# Designing a minibinder against FlgB

The target is the flagellar basal-body rod protein FlgB from Dermatophilaceae.

Target sequence: MSFFIGDMTTRTLSEAMTGLSMRQRTISDNLSNIDTPGFLAGKVDFESVLKKAYTEGTDPRGIDIATARSLEPTRTNGSNVNLDEEAVAGQETLLTQQLVSQALTNKFRGLRTAISGSA

Starting binder sequence: SEEELAELQVALFISSVKKVLSPVLEVSAPDYPSADSEAAKELVALFYKASLDTFSENFPDAPDALENVEEALKDLAEGVVSEEELEELLEELD

Backbone model:
């Protein structure tokens, strides 16, 4: 297993944390604007960016993660923010952040052990 | 109701793991021969261990649910890494 910080695994996990942070902020913005006339929900899709980086062998940190606006039908106030959908996405994002954080911790713990022989 | 809540939490947990792993799982299929298979195996092993550790910390009193999570994680990993390879990678993480 690779122990270098700059390897593909570390870059992928690091970019996943960036994308998850963007997604959480976007979900919070959606919820804050649930009753804002004409507000279209923001969506962050960093997973397709990671897939592209893996298939092309490029650094995922160099690919721009964009926030798109939802094309779902709007309600009478012009907003398409869905409370239940945002709540589920929020829970999923938090759990995924825990998973990625734990994976990074395990990766770096292995690196420190190999270098120093102690945690 | 507590059992129903636990089952929902397990399902949400597995869904979240699949979403993070999906880029790796898709590129490990035969249609993507240029993918870095060693990095994919490492990522799967890291998420396997991270998922079990995270679930155990959040739900210490649900041993049956932990078994279900472990089985689901092995099923996800099967397409990328053999059981023997997974065991070897997990030992390196300790």
């Amino acid at each position: 297993m690779s122990f270098f910080i700059g390897d593909m695994t570390t870059r992928t996990l690091s970019e996943a944390m960036t994308g998850l942070s963007m997604r959480q902020r976007t979900i919070s913005d959606n919820l804050s604007n649930i009753d804002t006339p004409g507000f279209l929900a923001g969506k962050v899709d960093f997973e397709s960016v990671l897939k592209k980086a893996y298939t092309e062998g490029t650094d995922p940190r160099g690919i721009d993660i964009a926030t798109a606006r939802s094309l779902e039908p709007t309600r009478t106030n012009g907003s398409n923010v869905n409370l239940d959908e945002e709540a589920v996405a929020g829970q999923e994002t938090l759990l995924t952040q825990q998973l990625v954080s734990q994976a990074l911790t395990n990766k770096f713990r292995g690196l420190r052990t190999a270098i120093s022989g102690s945690a | 109701s507590e059992e129903e809540l636990a089952e929902l939490q397990v399902a949400l947990f597995i869904s979240s793991v699949k979403k993070v792993l999906s880029p790796v799982l898709e590129v490990s299929a035969p249609d993507y021969p240029s993918a870095d298979s060693e990095a994919a195996k490492e990522l799967v092993a890291l998420f396997y261990k991270a998922s079990l550790d995270t679930f155990s910390e959040n739900f210490p009193d649900a041993p049956d649910a932990l078994e279900n999570v472990e089985e689901a994680l092995k099923d996800l990993a099967e397409g990328v890494v053999s059981e023997e390879e997974l065991e070897e990678l997990l030992e390196e993480l300790d």

Every structure and binding effect described here was predicted by computation, not measured.

## Trial 1

With P23->Q, E26->Q and A50->F in the binder, the predicted hold on the target loosened. Proline had rested against target E47 and K51, glutamate had formed a salt bridge with K51, and alanine had lain against Q102 and A103. The variant could not be placed reliably, so crowding by phenylalanine was only one possible cause. The starting design remained the incumbent.

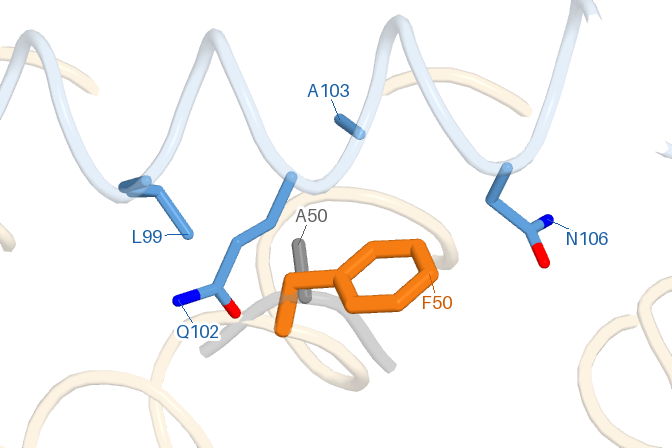
A50->F near target L99, Q102, A103 and N106, with the old side chain gray, the new one orange and target residues blue. Here and below, any dashes link polar atoms that lie close in one sampled model; the description keeps to bonds found in a majority of the models.

## Trial 2

The S16->E, L43->N variant looked like a much worse binder than the incumbent in the predictions. Serine had grazed target E92, L95 and T96, and leucine had met target L13. No dependable complex emerged, but a new charge near E92 or the loss of a hydrophobic partner for L13 could each have been costly.

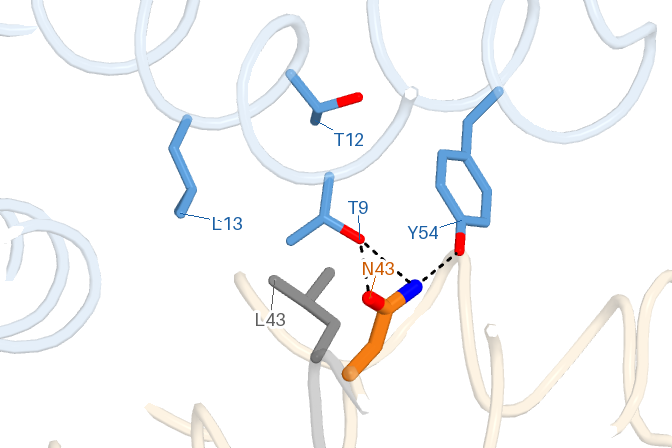
L43->N beside target T9, T12, L13 and Y54.

## Trial 3

For predicted binding, E26->H with D36->E was highly beneficial. Histidine gave up the salt bridge to target K51 but stayed against that residue and hydrogen-bonded to T55. Aspartate had made no lasting contact, whereas glutamate, one methylene longer, reached target M8, Y54 and G57. Either change may have outweighed the loss of binder S34's hydrogen bond to the target T55 backbone. This variant became the incumbent.

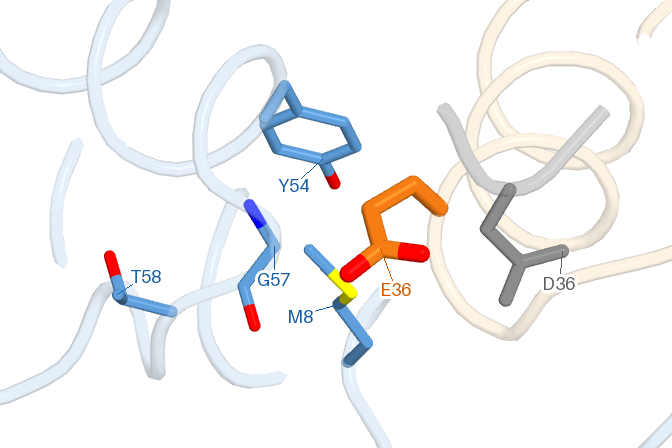
D36->E with target M8, Y54, G57 and T58.

## Trial 4

With H26->R and A35->M, the modelled grip weakened sharply. Arginine kept neither of histidine's contacts, perhaps because its positive charge was unwelcome beside target K51. Methionine reached target Y54, where alanine had only brushed M8, but binder V24 lost Y54 and binder P23 lost target L50.

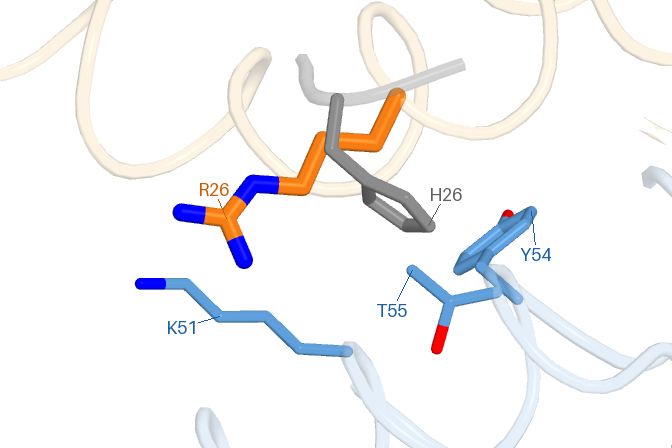
H26->R near target K51, Y54 and T55.

## Trial 5

The K19->I, E92->F variant was predicted to bind less well than the incumbent. Lysine had touched target E47, though near the like charge of R23. Isoleucine contacted target E47, E92 and T96, but could not complement the two acids. On the binder's fourth helix, phenylalanine lay against target M1 and F3, giving up a hydrogen bond to the M1 backbone. The new nonpolar contacts apparently did not repay the lost polar chemistry.

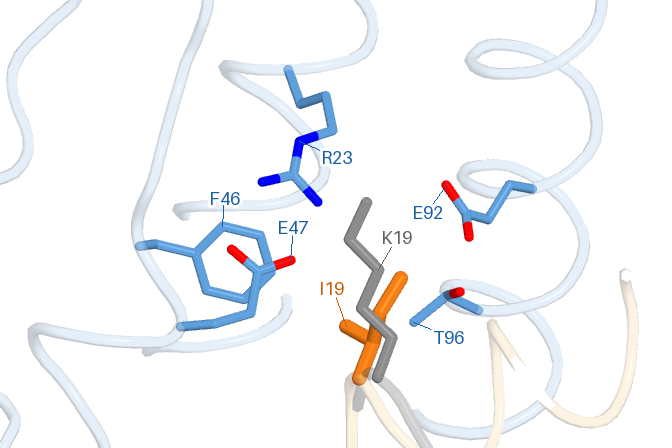
K19->I among target R23, F46, E47, E92 and T96.

## Trial 6

For computed binding, A35->D with L43->F was very harmful. Alanine had sat at the edge of target M8, and leucine had nestled against T9, T12 and L13. An aromatic ring may have fitted that site poorly, although without a trustworthy pose the new aspartate was also suspect.

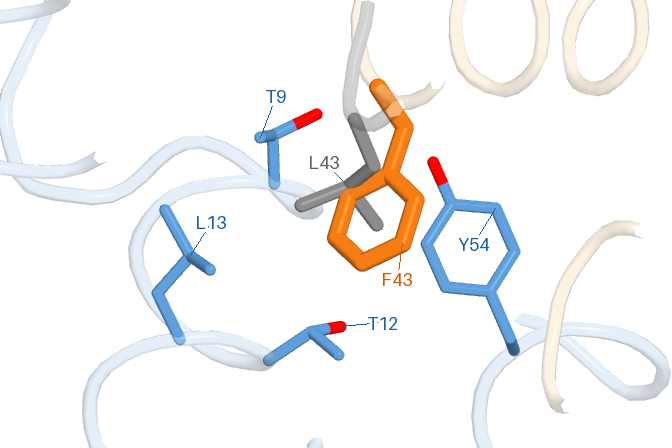
L43->F beside target T9, T12, L13 and Y54.

## Trial 7

With A39->W and E92->W, the predicted hold slackened greatly. Tryptophan 39 touched the same target residues as alanine, M8 and Y54, while binder E36 lost M8 and binder V24 lost Y54, suggesting that its bulk pushed neighbours away. Tryptophan 92 traded the hydrogen bond to target M1 for contact with F3 and A114.

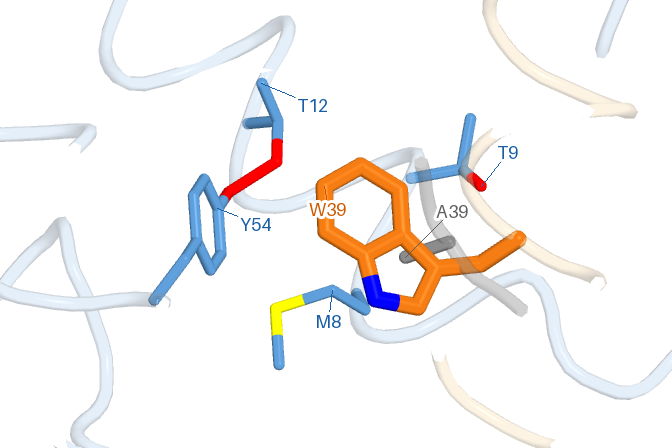
A39->W with target M8, T9, T12 and Y54.

## Trial 8

The F13->I, V17->I, F47->V variant looked far weaker than the incumbent in the modelling. Binder F47 had spanned target L13, L99, V100 and A103, and valine reached only L99. Isoleucine 13 merely skimmed target L95 and L99, where phenylalanine had pressed on L99, and position 17 stayed marginal. Shrinking the aromatics probably left this hydrophobic patch underfilled.

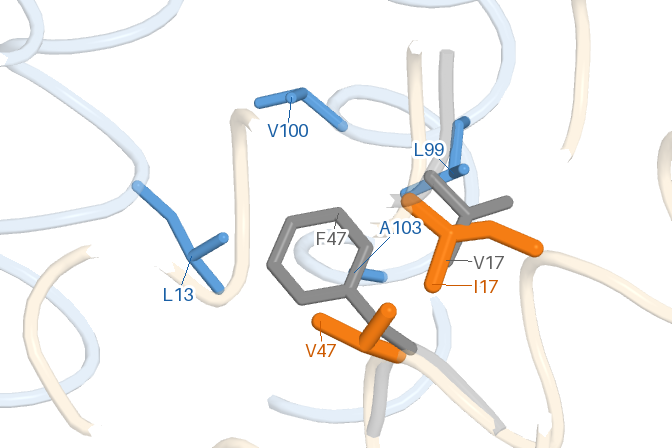
F47->V and V17->I near target L13, L99, V100 and A103.

## Trial 9

For predicted binding, H26->E, E42->V and D94->N together were severely damaging. The first undid an earlier substitution, removing the histidine that bonded to target T55. Valine could replace neither E42's hydrogen bond to target T9 nor its salt bridge to K107. Binder D94 had made no persistent contact, making it the least likely culprit, but the variant's placement was too uncertain to say more.

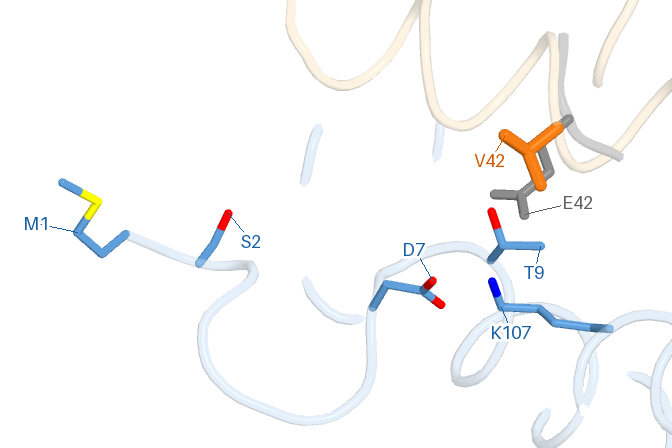
E42->V with target M1, S2, D7, T9 and K107.

## Trial 10

With S15->R, A39->S and N58->K, the modelled hold tightened. Arginine formed a salt bridge with target E92, which serine had scarcely reached. Serine 39 kept alanine's contacts with target M8 and Y54 and added hydrogen bonds to T9 and Y54. Lysine lost asparagine's hydrogen bond to target Q98, so the other two substitutions seemed likelier sources of the gain. All three passed into the new incumbent.

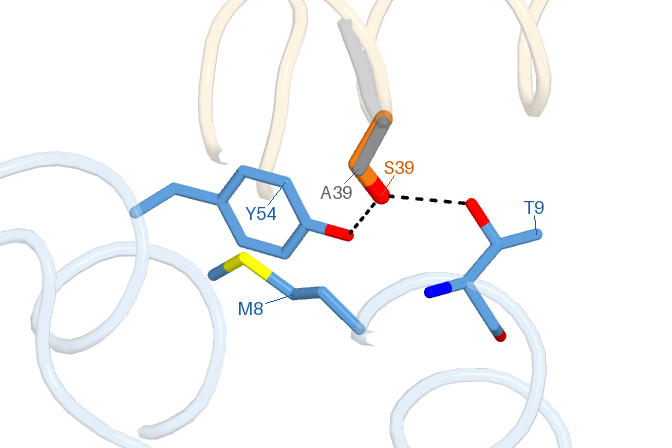
A39->S next to target M8, T9 and Y54.

## Trial 11

The L12->I, L43->F variant was predicted to be a much poorer binder than the incumbent. Isoleucine only grazed target E92 and L95, where leucine had rested on E92. Phenylalanine kept target T12 and L13 but lost T9 and Y54, and binder S39 lost its bond to the T9 backbone. As in trial 6, the ring may have been the wrong shape for this site.

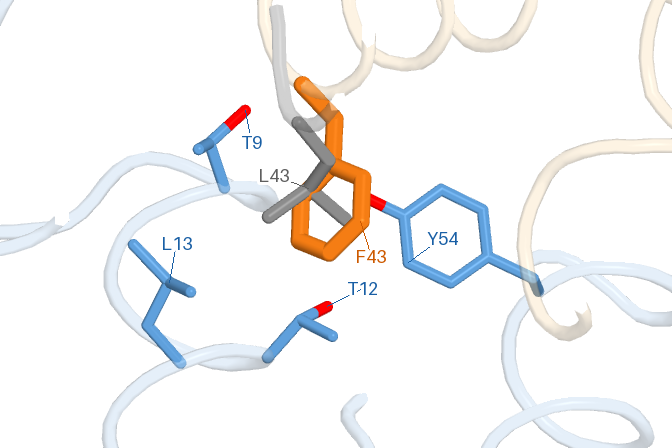
L43->F against target T9, T12, L13 and Y54.

## Trial 12

For expected binding, P23->L with L93->G was strongly detrimental. Leucine 23 kept target L50 and K51 but exchanged E47 for T12, and glycine lost a backbone hydrogen bond to target R109. The binder shifted, and its V24 and E36 both left target Y54. Losing proline's rigidity in the loop, or adding flexible glycine to a helix, could have unsettled the fit.

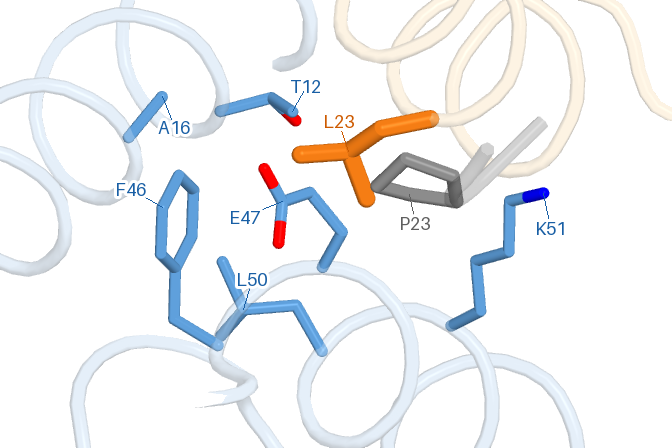
P23->L among target T12, A16, F46, E47, L50 and K51.

## Trial 13

With L46->I, S51->T and K58->E, the computed grip loosened markedly. Isoleucine kept target K107 but swapped N106 for A103, threonine settled against L99, and glutamate hydrogen-bonded to Q98. Elsewhere, binder E42 lay less closely against target K107, and binder L43 lost T9. Two new beta-branched residues may have strained the second helix, since the local contacts alone did not explain so large a drop.

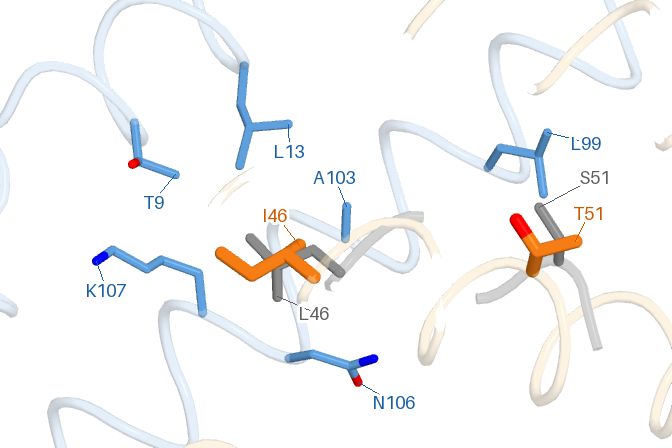
L46->I and S51->T near target T9, L13, L99, A103, N106 and K107.

## Trial 14

The K19->Y, S39->N variant looked far inferior to the incumbent as a predicted binder. Tyrosine lay against target E92 instead of E47. Asparagine touched target I5, M8 and Y54 but made none of serine's hydrogen bonds, and binder E36 lost Y54. Like tryptophan, it may have been too large for position 39.

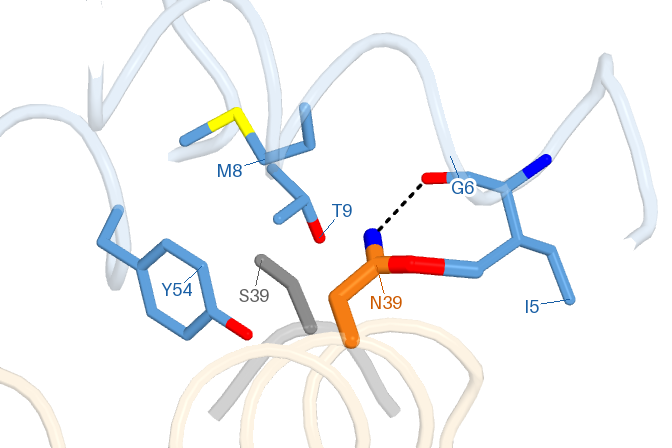
S39->N with target I5, G6, M8, T9 and Y54.

## Trial 15

For modelled binding, F13->S, E42->D and L46->H together did great harm. Serine hardly reached target L95, which phenylalanine had covered. Aspartate kept the hydrogen bond to target T9 but lost the K107 salt bridge, presumably being too short. Histidine retained target K107 and lost N106, so each substitution gave something up.

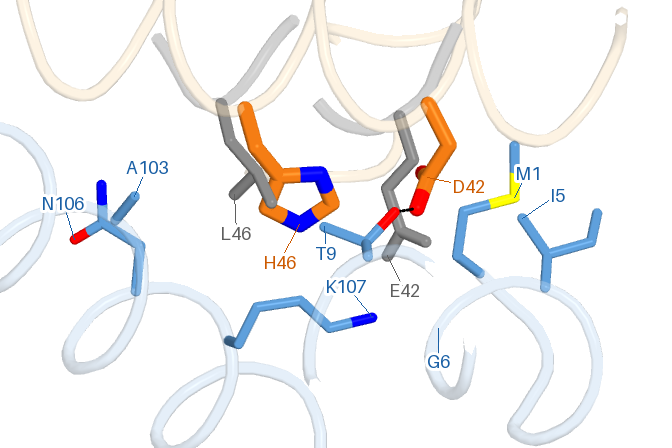
E42->D and L46->H near target M1, I5, G6, T9, A103, N106 and K107.

## Trial 16

With L12->F and S39->A, the predicted hold grew firmer. Phenylalanine spread across target Q91, E92 and L95, where leucine had met only E92, and binder K19 gained a salt bridge to E92. Alanine kept target M8 and Y54 without serine's hydrogen bonds, suggesting that small size mattered more there than polarity. This variant became the incumbent.

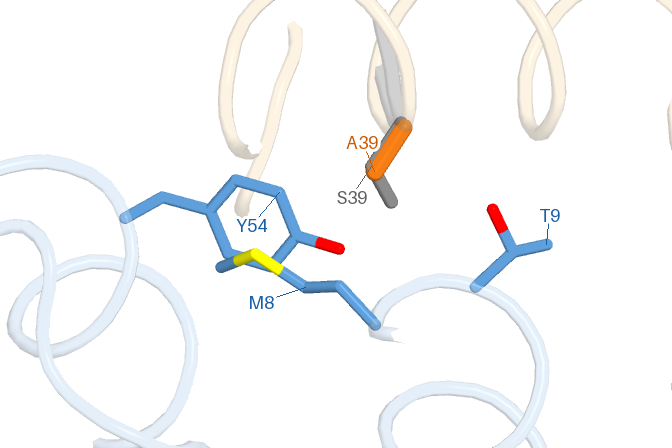
S39->A next to target M8, T9 and Y54.

## Trial 17

The F13->L, F47->M variant was predicted to bind much more weakly than the incumbent. Leucine kept target L95 and added L99, but methionine held only L99, abandoning target L13, V100 and A103. Binder F12 also lost target L95. As with valine, being hydrophobic seemed insufficient at position 47 without the ring's breadth.

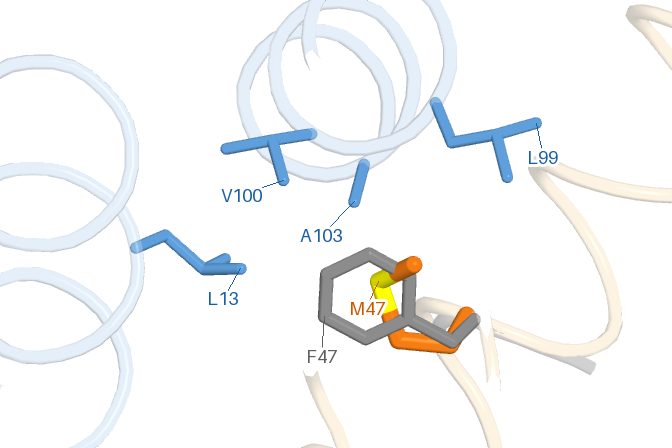
F47->M among target L13, L99, V100 and A103.

## The final design

The best design came from trial 16 and carried L12->F, S15->R, E26->H, D36->E and N58->K. Its interface was modelled with confidence, and it was predicted to bind far better than the starting design.

Final binder sequence: SEEELAELQVAFFIRSVKKVLSPVLHVSAPDYPSAESEAAKELVALFYKASLDTFSEKFPDAPDALENVEEALKDLAEGVVSEEELEELLEELD

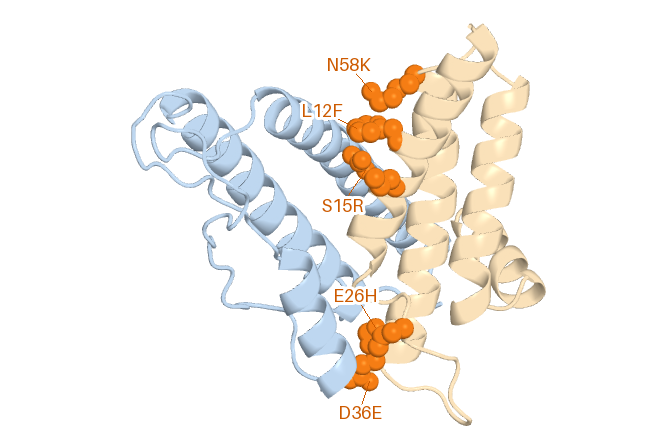
The final complex, with the target pale blue, the binder pale orange and side chains differing from the start as orange spheres.

## What FlgB wants from a binder

Substitutions always came in groups, so each preference is an inference. The predictions favored a hydrophobic centre, with binder F47 covering target L13, L99, V100 and A103, and binder F12 and F13 against target L95. Leucine suited binder position 43, beside target T9, T12 and L13, and position 46, beside N106 and K107. Position 39 needed a small residue, alanine or serine, against target M8 and Y54.

Around that centre, the predictions favored positive charge on binder R15 and K19 facing target E92, and glutamates long enough to reach target K107 from position 42 and Y54 from position 36. In the binder's loop, they favored P23 against target L50 and K51, and H26 bonded to target T55.

The changes to avoid, by these predictions, were replacing the binder's rings at 13 and 47, enlarging 39, putting phenylalanine or asparagine at 43, shortening or neutralizing E42, and placing arginine at 26, near target K51.